The target was a protein from Pinirhizobacter that contains an antitoxin Xre/MbcA/ParS toxin-binding domain. Its site was a helical surface mixing nonpolar and charged side chains. The binder was a 79-residue minibinder with two main helices.

Target sequence: MPRIAASFESISREIERTSALRDAALLAGFEALEQRNVSLAQMVLMVFGDRRRAAQWMSQPQRALDGRTAWQALMDGDEEELWDALEQRQGGAELASRLRVEG

Starting binder: MIRISDEGFTEEERAEIRKELKKELRQVNNSIEFLEFAKEALKKAPSEDPERREELKKQIEELLDIFKKEKEELEKALA

Predicted structure:
């Protein structure tokens, strides 16, 4: 009788452990974003509804950013392009204006 | 630690296990890249709370160490 169920159980347990660590990584990364630019972090959170989804979006390549992730755009100094991408996804310049700090 | 412990598997079963391990390796690599960017962003933060910044930096570094170890184990299992 094959032991595929026992092997998958062992692999599944390790994947579950790593998945919990990925969740911790996402939340730590989102807090780093909050430390870096709280207004931007609040905008991403508003668009995606929770910190986990917001952090996941930050790590995904975006067509609106010419294939870069939001993290890459931020590190490149292209914060305005990131704001524009978030506004386009939300469909509301009014919401983005509420979250931006403009004098 | 990830281990493939049973050579009693068929070729189809081994292929499925390798597929799951490759998927996990991709996700671990994505987490490492994400945390490296987060660490760089934290360095540039206008820090009003240096104790929390240092705690967060340590947390990110601990997670990076864990994921880099997991990456090595996955690569060995797939070799």
């Amino acid at each position: 009788m094959p032991r595929i169920a026992a092997s998958f159980e062992s692999i599944s347990r390790e994947i579950e452990r790593t998945s919990a660590l990925r969740d911790a990584a996402l939340l730590a990364g989102f807090e780093a974003l909050e430390q870096r630019n709280v207004s931007l972090a609040q905008m991403v959170l508003m668009v995606f509804g929770d910190r986990r989804r917001a952090a996941q979006w930050m790590s995904q390549p975006q067509r609106a950013l010419d294939g870069r992730t939001a993290w890459q755009a931020l590190m490149d100094g292209d914060e305005e392009e990131l704001w524009d991408a978030l506004e386009q996804r939300q469909g509301g310049a009014e919401l983005a204006s509420r979250l931006r700090v403009e004098g | 630690m990830i281990r493939i412990s049973d050579e009693g598997f068929t070729e189809e079963e081994r292929a499925e296990i390798r597929k799951e391990l490759k998927k996990e390796l991709r996700q671990v690599n994505n987490s490492i890249e994400f945390l490296e960017f987060a660490k760089e962003a934290l360095k540039k933060a206008p820090s009003e709370d240096p104790e929390r910044r240092e705690e967060l930096k340590k947390q990110i570094e601990e997670l990076l160490d864990i994921f880099k170890k997991e990456k090595e184990e996955l690569e060995k299992a797939l070799a």

All structures and outcomes here were computed predictions, untested by experiment. Each variant was made from, and compared with, the best design so far, called the reference. Residues belong to the binder unless marked as the target's.

## Variant 1

L42→F in helix 1 and E70→P in helix 2 made the design far less likely to bind, by the model. L42 had rested against target A32 and Q35, and E70 had hydrogen-bonded to target T18. The variant had no reliable placement. Proline disrupts helices and phenylalanine needs more room than leucine, so either could have been responsible.

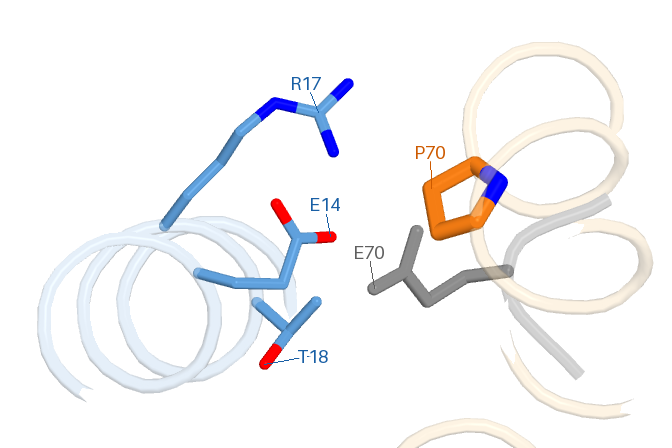
E70→P beside target E14, R17 and T18, with the old side chain gray, the new one orange and target residues blue. Only one of the repeated predictions is pictured each time, with dashes for its possible hydrogen bonds; the text counts only contacts that most of the models share.

## Variant 2

A45→D, in the loop between the helices, and L56→H in helix 2 gave a much poorer predicted binder. A45 had touched target Q35, while L56 had covered target A28, E31 and A32. The model could not confidently place this variant. Small nonpolar alanines plausibly suited leucine better than polar histidine, though the aspartate may also have mattered.

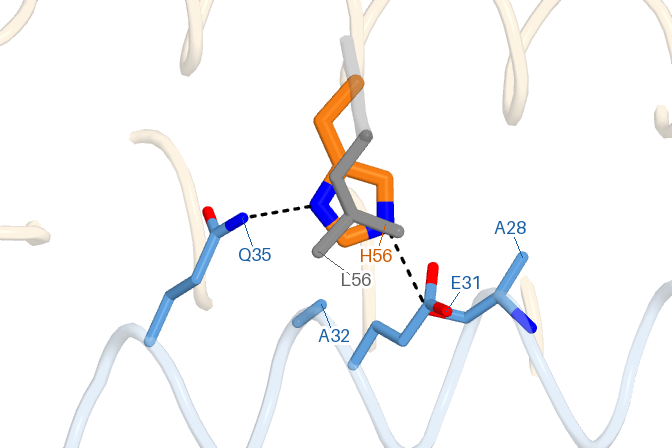
L56→H with target A28, E31, A32 and Q35.

## Variant 3

E24→Q and F34→I, both in helix 1, were predicted to strengthen binding. Q24 gave up a salt bridge to target R22 and lay against target I15. F34 had spread across target A25, L26, G29, A55, S59 and W71, whereas I34 kept only L26 and W71. Nearby, N30 and E33 gained hydrogen bonds to target S59 and T69, respectively. The smaller side chain may have let the helix settle differently, but neither change was tested alone. Both entered the reference.

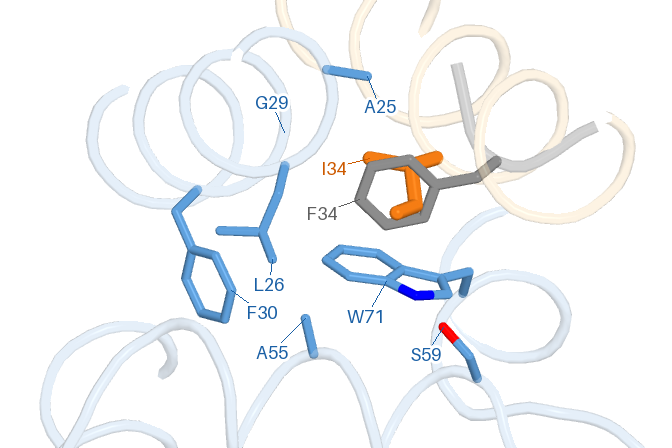
F34→I among target A25, L26, G29, S59 and W71.

## Variant 4

Q27→D in helix 1 and A45→S in the loop left predicted binding about the same. The shorter D27 lost glutamine's hydrogen bond to target R22 and hardly reached it, despite their opposite charges. S45 met target R36 instead of Q35. Neither original contact seemed essential, and the reference stood.

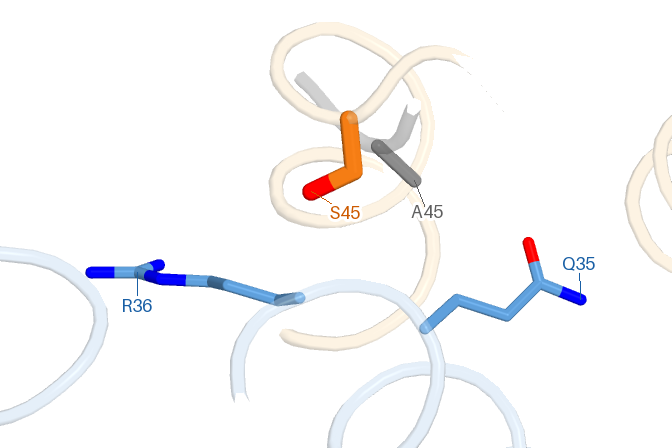
A45→S near target Q35 and R36.

## Variant 5

With G8→N in the N-terminal loop and I34→F in helix 1, the design was less likely to bind, by the model. N8 lost glycine's backbone hydrogen bond to target R3. F34 recovered most of its broad footprint, but the bonds from N30 to target S59 and from E33 to target T69 disappeared. This suggested that the ring's extra contact came at its neighbors' expense, although N8 could have shared the blame.

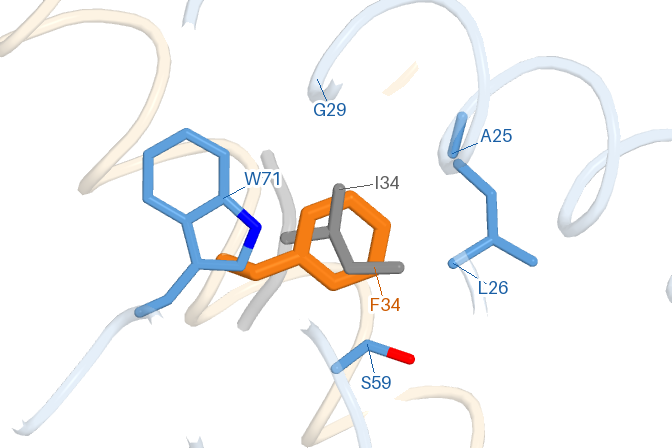
I34→F with target A25, L26, G29, S59 and W71.

## Variant 6

E13→N and K44→E in helix 1 were predicted to be harmless, though not helpful. N13 no longer rested on target I4. K44 had sat against the similarly charged target R36, so reversing its charge might have offered a salt bridge, but E44 made no lasting contact. Neither change was kept.

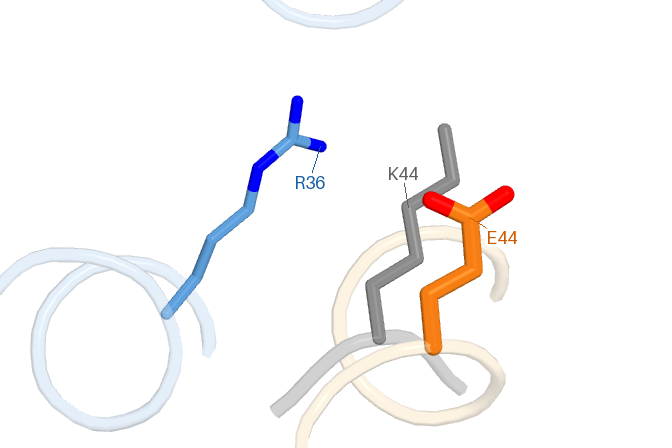
K44→E near target R36.

## Variant 7

The helix 1 changes I17→T and E33→P were predicted to weaken binding. The smaller, more polar T17 only grazed target I11, where isoleucine had packed. P33 lost glutamate's contacts with target T69, W71 and Q72, and hydrogen bonds from Q27 and N30 also vanished. Proline cannot donate a backbone hydrogen bond, so it may have distorted this stretch of helix.

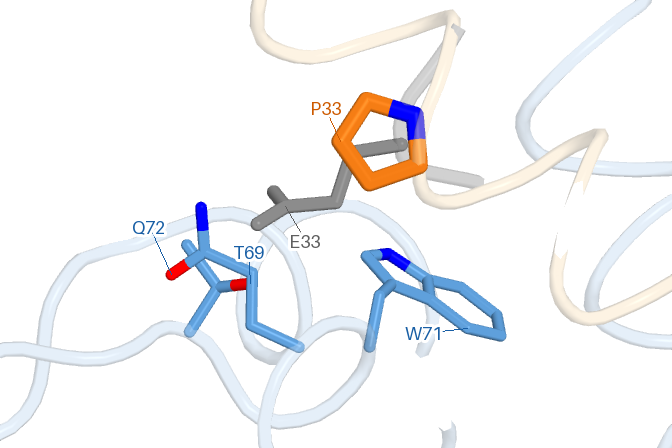
E33→P with target T69, W71 and Q72.

## Variant 8

G8→E and F9→I, in the N-terminal loop, made no appreciable difference to predicted binding and were not kept. E8 lay against target R3 without glycine's backbone hydrogen bond, and residue 9 moved from target R3 and S7 to I4. That bond thus seemed dispensable, pointing toward F34 as the likelier problem in variant 5.

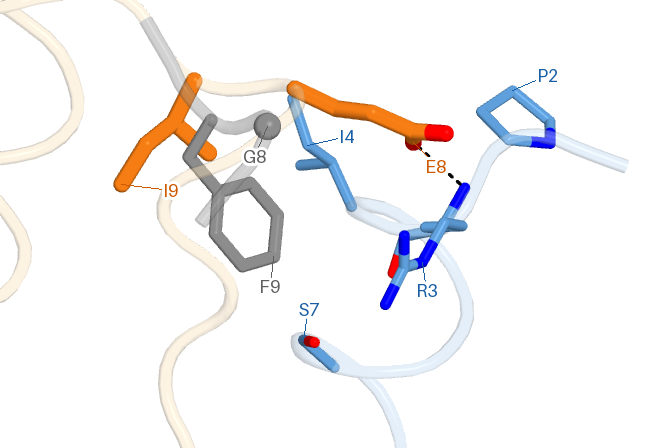
F9→I and G8→E beside target P2, R3, I4 and S7.

## Variant 9

After E13→A and N30→Q in helix 1, the design was about as likely to bind, by the model. A13 lost touch with target I4, as N13 had. Q30, a longer amide, preserved the hydrogen bond to target S59 and added some packing there. The reference was unchanged.

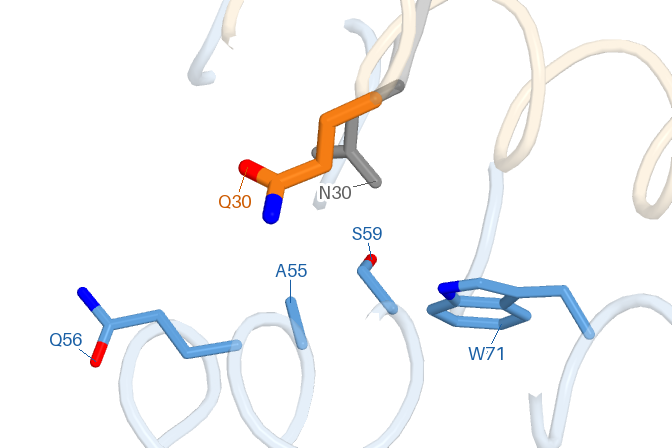
N30→Q with target A55, Q56, S59 and W71.

## Variant 10

Q27→L and A41→L in helix 1 produced a better predicted binder. A41 had touched target A32 and R36, and leucine also reached target L33 and W71, plausibly filling nonpolar space that alanine left open. L27 still lay against target R22, now hydrogen-bonding through its backbone. N30 and S31 also bonded to that arginine, while bonds to target S59, T69 and Q72 were lost. The credit could not be divided, and both leucines joined the reference.

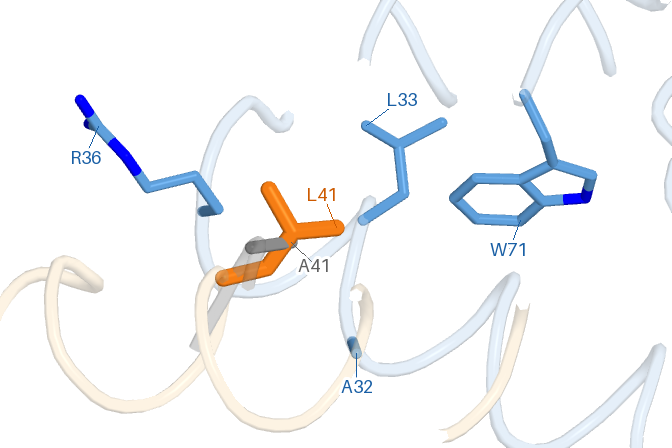
A41→L among target A32, L33, R36 and W71.

## Variant 11

I34→L in helix 1 with L56→K in helix 2 was predicted to be very harmful. L34 added target A25 and L26 to its contact with W71. K56, however, left target A28 and A32 and only brushed E31 and Q35. The hydrogen bonds from L27, N30 and S31 to target R22 disappeared too. Together with variant 2, this suggested that position 56 needed a nonpolar side chain, although both variants carried another change.

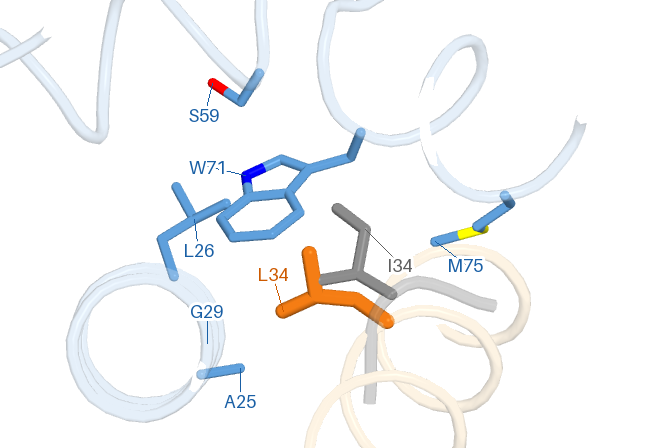
I34→L with target A25, L26 and W71.

## Variant 12

Q24→L and S31→Q in helix 1 were predicted to weaken binding greatly. The binder shifted on the target. L24 left target I15 and scarcely reached F8 and I11, while Q31 lost serine's hydrogen bond to target R22, as did L27 and N30 their own. Glutamine may have been too long for serine's place, but the shift obscured the cause.

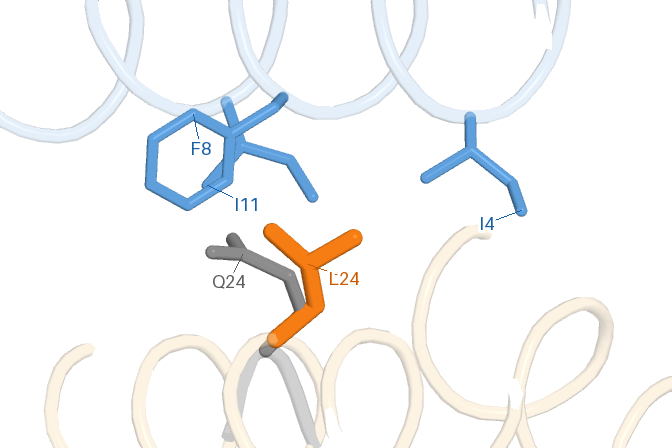
Q24→L near target I4, F8 and I11, with the old binder laid onto the new pose.

## Variant 13

L42→N in helix 1 and E70→V in helix 2 gave an equally good predicted binder, which was not adopted. N42 retained only faint contact with target A32 and Q35. V70 removed a negative charge near target E14 but hardly reached target R17 and T18. Neither original side chain seemed required, so variant 1 had probably suffered from what it introduced.

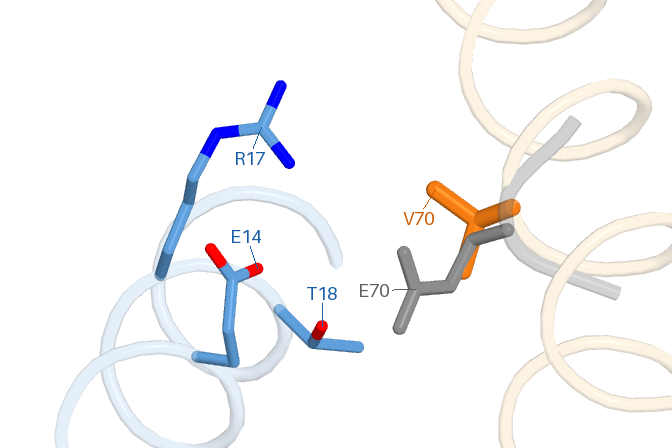
E70→V beside target E14, R17 and T18.

## Variant 14

L41→M in helix 1 and F67→L in helix 2 had a neutral predicted effect. Methionine, flexible and nonpolar, matched leucine's contacts with target A32, L33, R36 and W71. L67 held on to target L21 but lost the ring's reach to target R22 and A25. The reference remained.

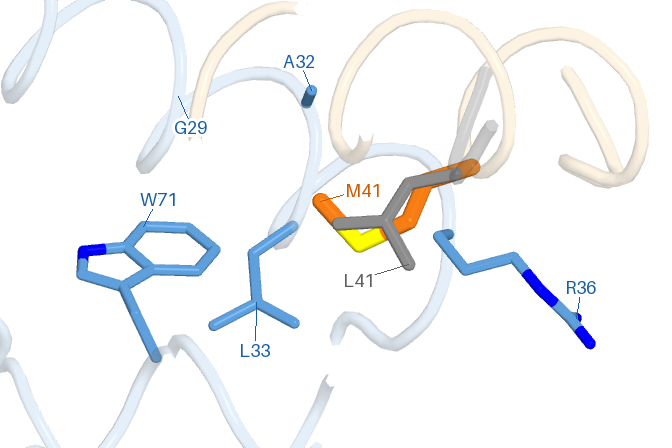
L41→M among target A32, L33, R36 and W71.

## Variant 15

With F67→M and E70→M in helix 2, predicted binding again held level. M67 touched only target L21, reinforcing the impression that a ring was optional. M70 replaced the charge near target E14 with packing against target T18 and L21. The contacts did not explain why this brought no gain, and neither change was kept.

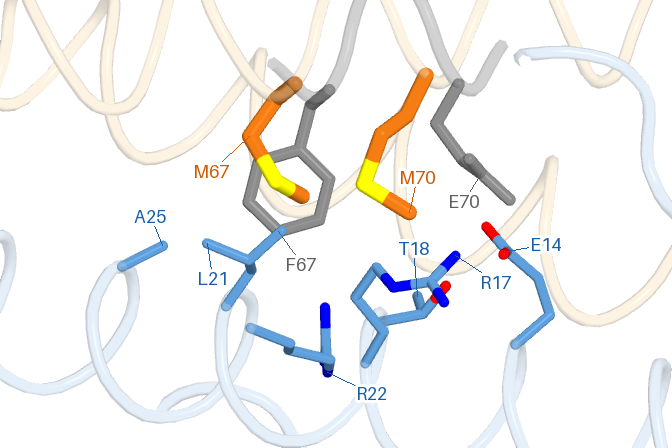
E70→M and F67→M with target E14, T18, L21, R22 and A25.

## Variant 16

E20→D and L35→H in helix 1 left the design far less likely to bind, by the model. E20 had lain against target I15, and L35 against target A25. No dependable complex emerged. Aspartate is shorter than glutamate and less suited to helices, while histidine put a polar ring where leucine had met a methyl group. Either could have unsettled the fit.

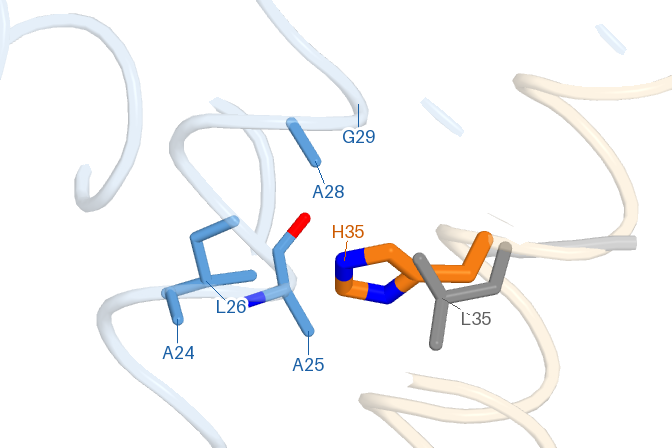
L35→H near target A24, A25, L26, A28 and G29, with the variant laid onto the earlier design's pose.

## Variant 17

E33→K in helix 1 and P46→M in the loop were predicted to be neither helpful nor harmful, and were not kept. K33 loosened glutamate's contact with target M75, and M46 stayed marginal beside target Q35. The hydrogen bonds from L27, N30 and S31 to target R22 vanished, so their loss alone probably did not explain variants 11 and 12.

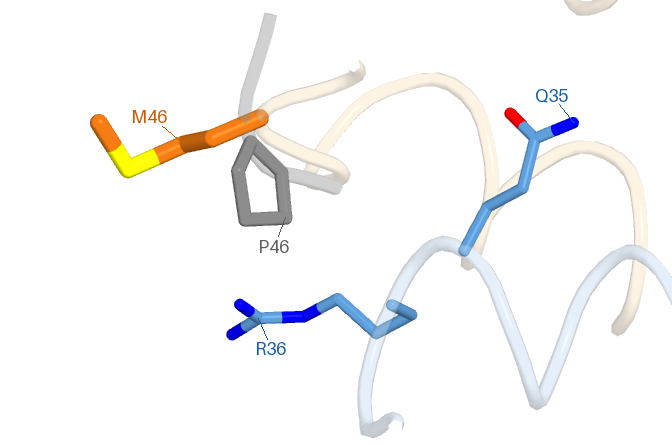
P46→M near target Q35 and R36.

## What the target wants

The best predicted binder was variant 10, carrying E24→Q, Q27→L, F34→I and A41→L.

Final sequence: MIRISDEGFTEEERAEIRKELKKQLRLVNNSIEILEFAKELLKKAPSEDPERREELKKQIEELLDIFKKEKEELEKALA

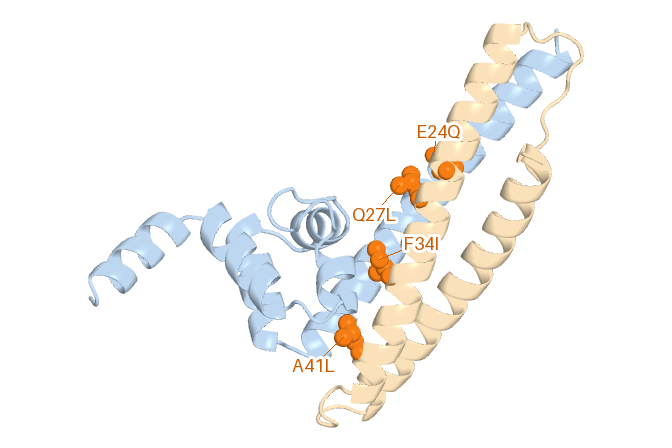
The whole final complex, with the target pale blue, the binder pale orange and side chains that differ from the start as orange spheres.

The predictions favored a largely nonpolar interface, though paired changes made each assignment an inference. They favored isoleucine at 34 against target W71, leucine or methionine at 41 among target A32, L33, R36 and W71, and leucine at 56 over target A28 and A32. The best design also set I17 against target F8 and I11, L35 against target A25, and F37 against target W71, L74 and M75. At 67, phenylalanine, leucine and methionine all served against target L21.

Toward the middle of helix 1, the predictions favored Q24 near target I15, with L27 and a small polar S31 beside target R22, although the hydrogen bonds there appeared dispensable. Positions 13, 44 and 46 seemed tolerant, and removing like charges at 44 or 70 brought no predicted gain. The predictions argued against proline within either helix, polar or charged replacements for L35 and L56, and a return to phenylalanine at 34.